An acidic protein surface with small side chains and exposed loop backbone poses a particular chemical problem. A binder must compensate the carboxylates and peptide groups it takes away from water, while finding enough nonpolar surface to pack against. The site here, on a type II toxin-antitoxin system HicA family toxin from Akkermansia, is such a surface, and the binder is an antibody Fv. All structures and binding effects described are predictions, and none of these antibodies has been made or assayed.

Target: MRIRNLIAQLEDAGFVLVRTRGDHRIYEYRDATDHHLIAGVTIAGHDPDNAPPYLIREVRDAIEAAGGTWED

Starting design: VH: EVQLLESGPELVRLGASVKVSCKASGYKLKDGQIYWVKQSHGKSLEWIGYIFIYVDYASYNQKFKGKATLTVDKSSSTAFMHLNSLTSEDSAVYYCARFVYRVRRGIIESYWGQGTSVTVSS VL: DIVMTQAAPSVPVTPGESVSISCRSSKSLLDSNGRTQLYWFLQRPGQSPQLLIYRASNRYSGVPDRFSGSGSGTAFTLRISKVEAEDVGVYYCMQTVEAPLTFGGGTKLDVK

A model of the two together, with the target as the first chain:
Amino acid sequence: MRIRNLIAQLEDAGFVLVRTRGDHRIYEYRDATDHHLIAGVTIAGHDPDNAPPYLIREVRDAIEAAGGTWED
Amino acid sequence: EVQLLESGPELVRLGASVKVSCKASGYKLKDGQIYWVKQSHGKSLEWIGYIFIYVDYASYNQKFKGKATLTVDKSSSTAFMHLNSLTSEDSAVYYCARFVYRVRRGIIESYWGQGTSVTVSS
Amino acid sequence: DIVMTQAAPSVPVTPGESVSISCRSSKSLLDSNGRTQLYWFLQRPGQSPQLLIYRASNRYSGVPDRFSGSGSGTAFTLRISKVEAEDVGVYYCMQTVEAPLTFGGGTKLDVK
């Protein structure tokens, strides 16, 4: 799975890019009412790169915290 | 199959409290969110709030802050809505709902409880 | 709050005819990621609401293709072609772009 696919899935789940620091992109999901931080994940690397397994797991966990589901 | 089963009808007195339950079956209530919706007789739907299960965080429509409290018991896969200080304006059908975005498929799944009728009498 | 307006509280229809149900929002429903956060629900008599259309135009799984959603910005339409008797109920639009989440007042489809 490529990093661009993980980012598309984060955006579809309502995550927003809030900071970029070098090749690190920080995505956050906040509730719409209080803007309370529900989940965050840092994406290291570039869009065409293959995502390492740990990053796929972290993105899955973040999406599930935000109310999405990751199909097994 | 995923189901949300709400507790049965409630007839309660002015000023009392009521707790509506929403039990998930066919699915473990570990993550995602549960929405609560009010439907007064002859009126539209109103969003009360939702609870993010994984982080155990409830967010409320300002109209219902102080009226409603949302909780979840993960071990029983049951969400709860507590309404306090009941008045006649609280008489309504209350729904719990779960929306699930299946990220890998890009589709949304929707599950609703059957509704809990709450009637407030003097 | 974003006000959702369904101007027609009721629409009579004969089976086999087509009907359109309108929904307007007081603000654009386009979110920061470029998605339109407009949803359509049907509540049949005695039942809980059920999802028909998500993000303005996507049919929910199992919804017949005679149901279609369209629109953008602040004006949205649910079209039902070849109405069947089972389509009776109240149709609600809903937005999720801003809290509080808000519903339209509903449009009852009165199948004659």

Numbering runs sequentially along each chain, without an antibody numbering scheme. Binder residues are labelled VH or VL, and unlabelled residues belong to the target. At the start, CDR-H2 covers the target segment from Tyr29 to Ile38, with CDR-L3 beside Ala32 and Thr33. CDR-H3 pairs with the backbone of Thr69 and reaches the helix carrying Asp12, which CDR-L1 also contacts.

In trial 1, VH V103P ranks worse than the starting design. VH Val103, in CDR-H3, packs against Gln9, Ile63 and Trp70 and shares a backbone hydrogen bond with Thr69. The proline contacts only Asp12, and nearby VH Tyr101 loses its hydrogen bonds to Asp12 and Thr69. Proline has no amide hydrogen and restricts the backbone, so it probably disturbs the loop's pairing in this setting. New bonds from VH Arg104 to Glu71 and Asp72 apparently do not compensate.

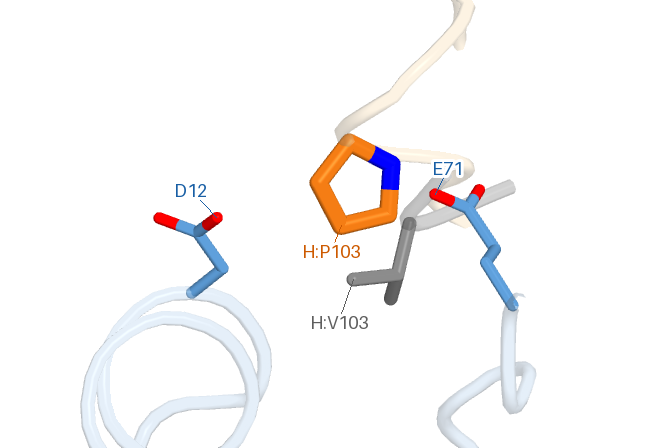
VH V103P near target Asp12 and Glu71, with the old binder laid onto the new pose, the old side chain in gray, the new one in orange and target residues in blue. Dashes in these pictures mark polar contacts in a single prediction; the text goes by what most predictions agree on, which may be fewer bonds.

Trial 2, VL A99G, brings a predicted gain. This CDR-L3 alanine rests against Ala32 and Thr33, whereas the glycine forms a backbone hydrogen bond with Ala32. Removing the methyl group plausibly lets the two main chains approach. Elsewhere, VH Trp47 meets Thr33 and VH Tyr101 bonds to the Gly67 backbone, although the salt bridge from VH Lys65 to Asp34 is lost. The swap is carried forward.

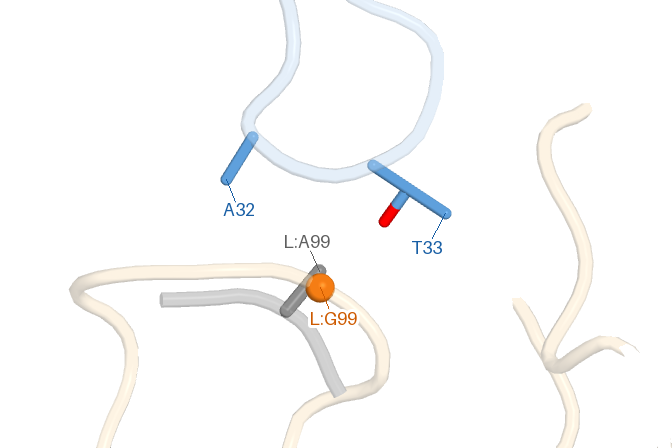
VL A99G beside target Ala32 and Thr33.

The calculation disfavors VL G99S in trial 3. Serine touches Thr33 and hydrogen-bonds to it, but gives up the backbone bond to Ala32. Even with salt bridges gained elsewhere, a side-chain bond seems a poor substitute for glycine's close approach.

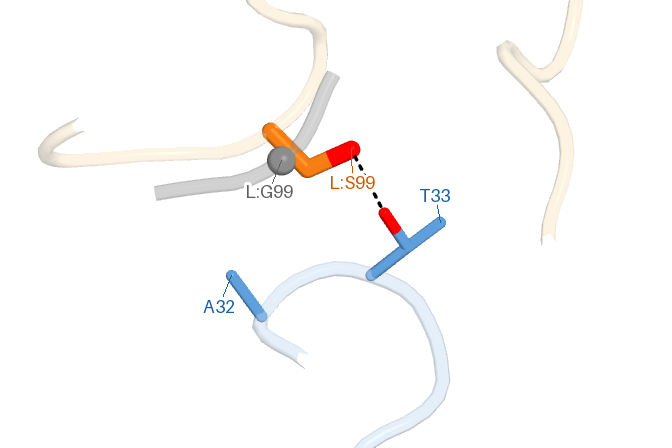
VL G99S beside target Ala32 and Thr33.

Trial 4 combines VH Y57P, VL R35Y and VL G99N, and ranks far worse than the best design so far. Before the swaps, VH Tyr57 bonds to Asp34 and lies against His36, VL Arg35 forms a salt bridge with Asp12, and VL Gly99 bonds to Ala32. The variant cannot be placed reliably on the target, so its contacts are unknown, and the loss cannot be assigned to any one swap.

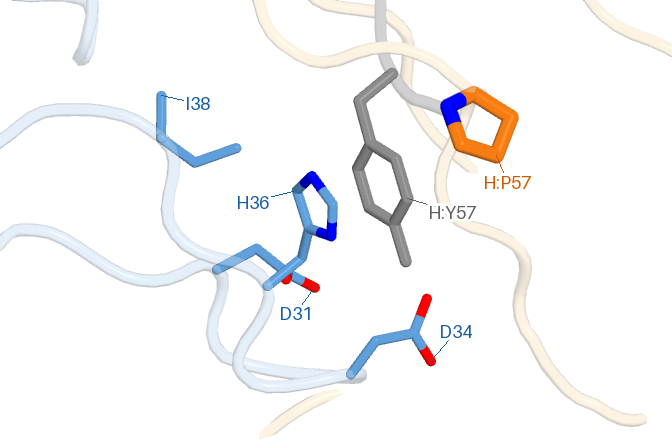
VH Y57P, laid onto the earlier design's pose, with target Asp31, Asp34, His36 and Ile38.

VL G99L, in trial 5, gives a large predicted loss. Leucine contacts Ala32 without making the backbone bond. Around it, VH Trp47 leaves Thr33, and VH Tyr50 loses its hold on Asp31 and Ala32. Alanine, serine and leucine all rank below glycine, which suggests that a side chain here crowds the target loop.

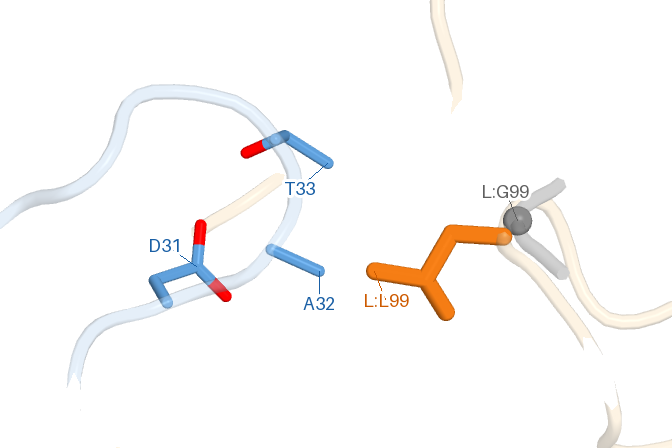
VL G99L with target Asp31, Ala32 and Thr33, the old binder laid onto the new pose.

In trial 6, VH F52L, VH Y57D and VL R35Y together are predicted to destabilize the complex greatly. VH Phe52 had covered Tyr29, Asp31 and Ile38, next to the patch held by VH Tyr57. No dependable arrangement emerges for the variant. Removing both aromatic rings from CDR-H2 and placing a carboxylate near Asp34 are plausible costs, but they cannot be separated from the removal of the arginine facing Asp12.

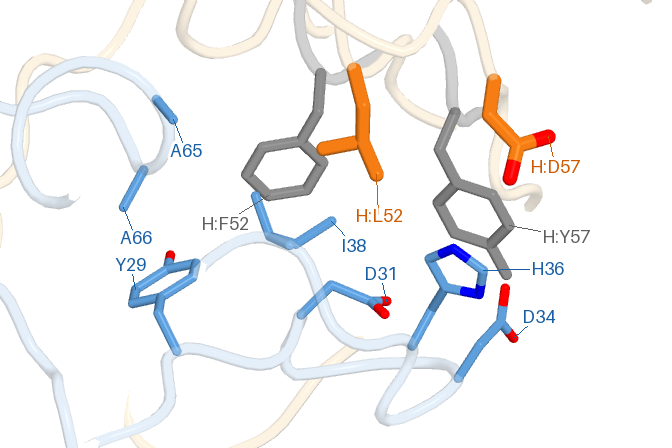
VH F52L and VH Y57D, laid onto the earlier design's pose, with target residues including Tyr29, Asp31, Asp34 and Ile38.

Trial 7, VH S59F, is strongly disfavored by the calculation. This small CDR-H2 serine hydrogen-bonds to Asp31 and Asp34. Phenylalanine lies against Thr33 and Asp34 but offers the carboxylates no donor. Its bulk probably also disturbs the neighbors, since VH Trp47 loses Thr33 and VH Tyr50 loses its bond to Ala32.

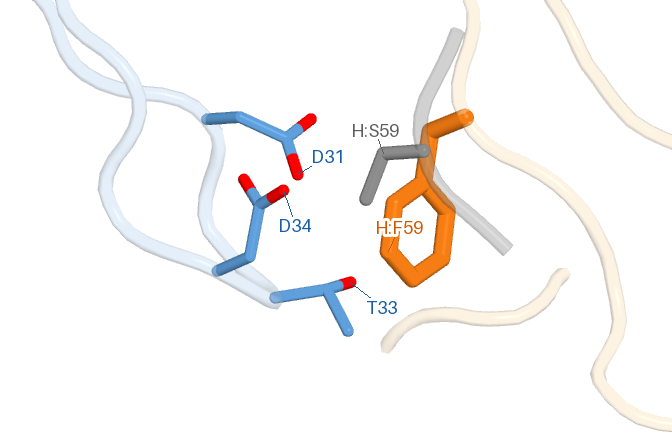
VH S59F with target Asp31, Thr33 and Asp34.

With VH R102T, trial 8 shows a predicted loss. The CDR-H3 arginine packs against Thr69 and forms a salt bridge with Glu71. Threonine still contacts both, but replaces the ion pair with a hydrogen bond from a neutral group, and VH Tyr101 loses its bond to Gly67. A positive charge appears better suited to this acidic neighbor.

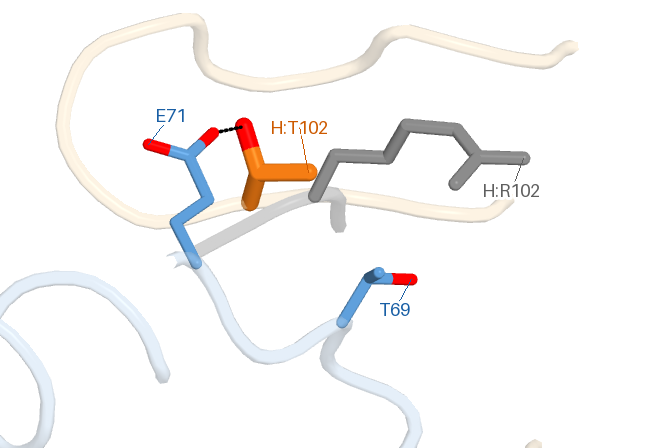
VH R102T with target Thr69 and Glu71.

In trial 9, VH V55M leaves the ranking essentially unchanged. Valine and methionine both rest on Ile38, so the longer side chain seems to add nothing to a hydrophobic contact already made. The best design so far keeps its valine.

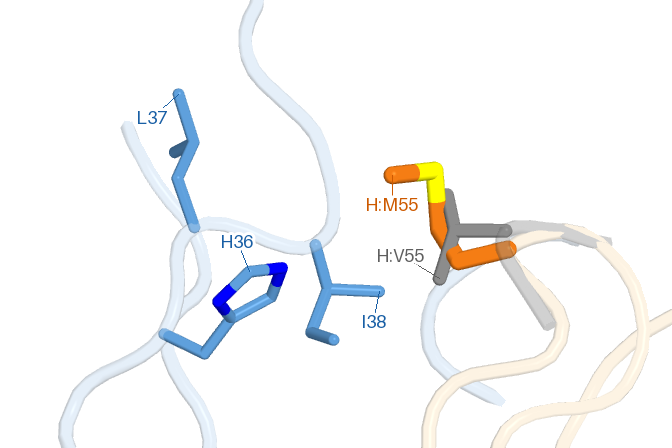
VH V55M near target His36, Leu37 and Ile38.

Trial 10 combines VH V103P, VL R35Y and VL L101F, and ranks better. VH Pro103 lacks valine's bond to Thr69, but this time keeps the packing against Gln9 and Ile63. VL Tyr35 stays against Asp12 without the salt bridge, and VL Phe101 reaches Ala32, where leucine had no consistent contact. VH Gln33 also gains hydrogen bonds to Tyr29 and the Ala66 backbone, while VH Gly32 loses its bond to Glu64.

All three swaps are carried forward, and none can take the credit alone. The same proline was disfavored by itself in trial 1, and the same tyrosine appeared in two poorly ranked combinations. A swap's showing in one context does not settle how a different design containing it will fare.

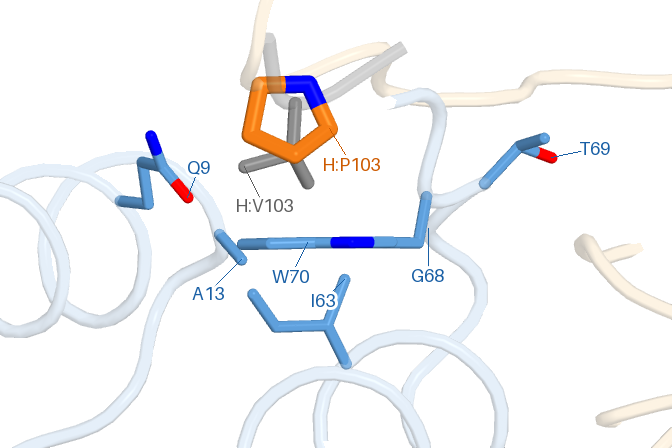
VH V103P among target Gln9, Ala13, Ile63, Gly68, Thr69 and Trp70.

VH R104A, in trial 11, is predicted to stabilize the complex. The arginine contacts Gln9, Trp70 and Glu71 and forms a salt bridge with Asp72, whereas alanine only grazes Gln9 and Glu71. Those losses cannot explain the result, but the neighbors may: VH Arg105 gains a salt bridge with Glu71, and VH Tyr101 bonds to the Gly67 backbone. The long side chain may have kept the rest of CDR-H3 from settling. This variant becomes the best design so far.

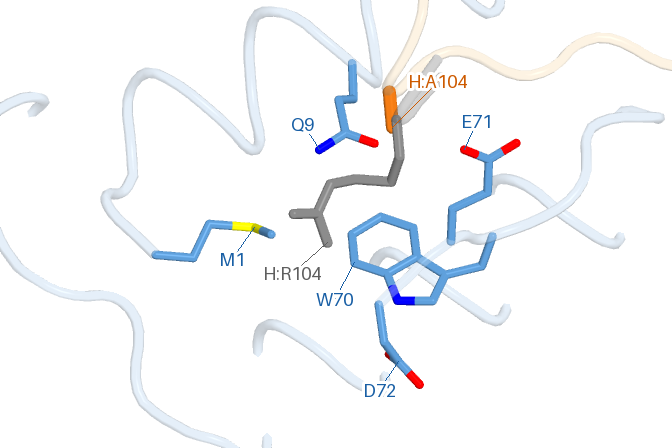
VH R104A with target Met1, Gln9, Trp70, Glu71 and Asp72.

Trial 12, VH Y54E, produces a large predicted loss. The tyrosine lies on Glu64 and Ala65 in a target helix, while glutamate hardly reaches Ala65. The swap removes a broad packing surface and brings negative charge toward a helix bearing Asp61 and Glu64, and both changes probably contribute.

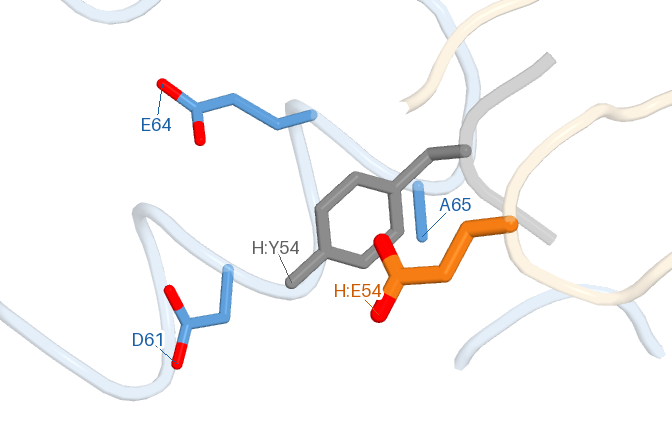
VH Y54E beside target Asp61, Glu64 and Ala65.

In trial 13, VH F99H ranks worse. The phenylalanine only brushes Gly67, and histidine makes no lasting target contact, so direct contacts explain little. The bonds from VH Gln33 to Tyr29 and from VH Tyr101 to Gly67 disappear, suggesting that the nonpolar ring helps position the surrounding loops.

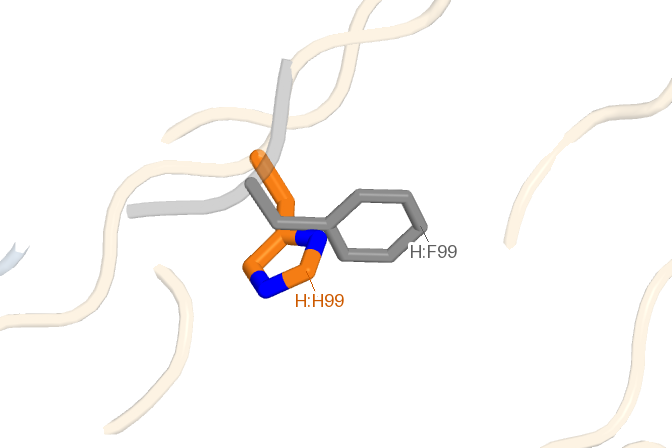
VH F99H, with no target residue close enough to be drawn.

The calculation strongly disfavors VH S59H in trial 14. In the best design so far, the serine bonds to Asp31 and Thr33. Histidine bonds to Asp34 instead, and the antibody shifts on the target, breaking the hydrogen bonds of VH Gln33 and the one from VH Tyr50 to Ala32. Since both a polar and a nonpolar ring fare badly here, size is the likely common problem.

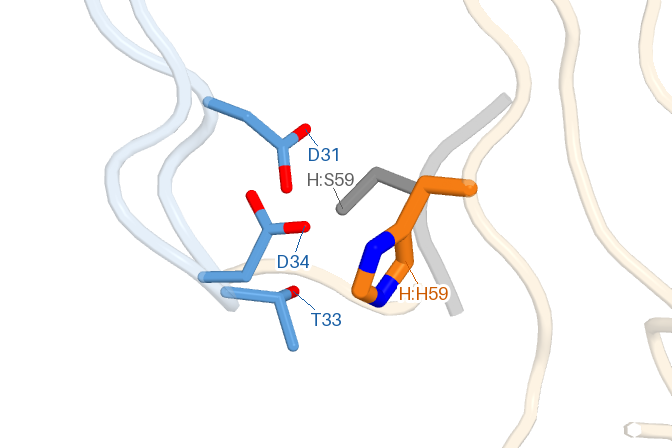
VH S59H with target Asp31, Thr33 and Asp34.

Trial 15, VH P103I, ranks far worse. The proline now fits against Gln9, Asp12, Ala13 and Ile63. Isoleucine restores the backbone bond to Thr69 but retains only Ile63 from that patch. Read alongside trial 1, this suggests that the preference depends on the surrounding sequence, with proline's shape and packing now worth more than the hydrogen bond.

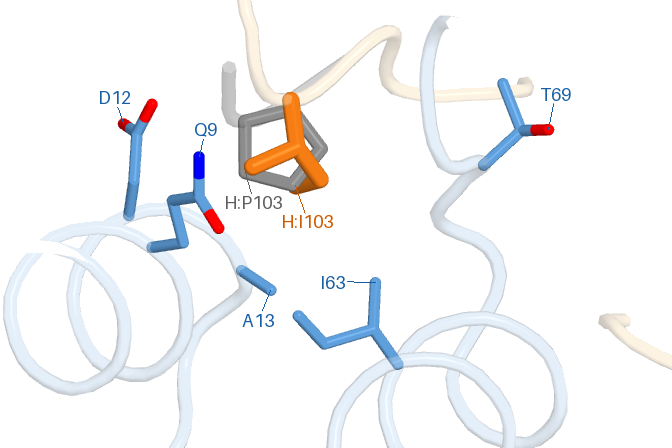
VH P103I among target Gln9, Asp12, Ala13, Ile63 and Thr69.

VH G106N, in trial 16, is predicted to destabilize the complex. Glycine makes marginal contact with Asp12, asparagine finds no stable partner, and VH Tyr101 again loses its bond to Gly67. The contacts at the swapped position offer little explanation, though glycine may permit a loop shape that asparagine adopts less easily.

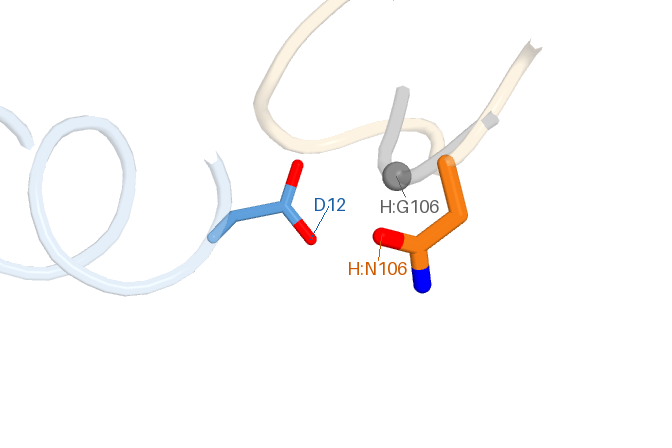
VH G106N near target Asp12.

The best design overall is the one from trial 11, which carries VH V103P, VH R104A, VL R35Y, VL A99G and VL L101F. It ranks far better than the start, and its interface is predicted with confidence.

Final design: VH: EVQLLESGPELVRLGASVKVSCKASGYKLKDGQIYWVKQSHGKSLEWIGYIFIYVDYASYNQKFKGKATLTVDKSSSTAFMHLNSLTSEDSAVYYCARFVYRPARGIIESYWGQGTSVTVSS VL: DIVMTQAAPSVPVTPGESVSISCRSSKSLLDSNGYTQLYWFLQRPGQSPQLLIYRASNRYSGVPDRFSGSGSGTAFTLRISKVEAEDVGVYYCMQTVEGPFTFGGGTKLDVK

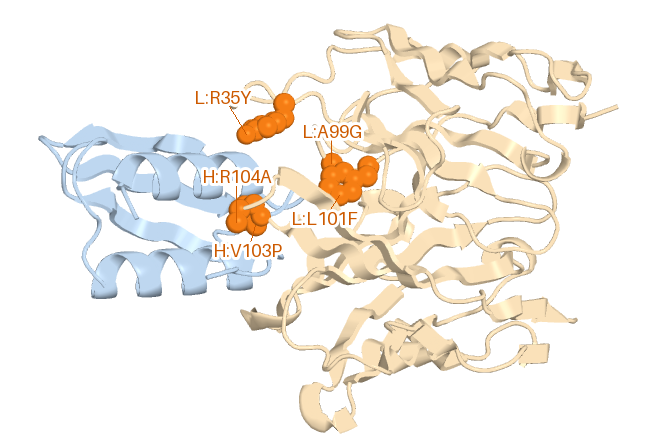
The whole final complex, with the target in pale blue, the binder in pale orange and the side chains that differ from the start as orange spheres.

Against this target, the predictions favor an aromatic CDR-H2 face. VH Phe52 and VH Tyr57 cover the region around Asp31 and Ile38, and VH Tyr54 covers Glu64 and Ala65, though only the last was swapped on its own. VH position 55 accepts either valine or methionine against Ile38. Next to the loop from Asp31 to Asp34, small residues are favored: serine at VH position 59 for its hydrogen bonds, and glycine at VL position 99 for backbone contact.

In CDR-H3, the calculation favors designs that keep the VH Tyr101 backbone paired with Gly67 and Thr69, and VH Arg102 and VH Arg105 paired with Glu71. VH Phe99, VH Ala104 and VH Gly106 appear to support that arrangement while scarcely contacting the target. VH Pro103 is favored in the final setting, where VL Tyr35 packs against Asp12 and VL Phe101 against Ala32. The predictions argue against bulk at VH position 59 or VL position 99, an acid at VH position 54, and loss of the charge at VH position 102. Acidic as the target is, a positive side chain seems to help only where it also lets the neighboring residues fit.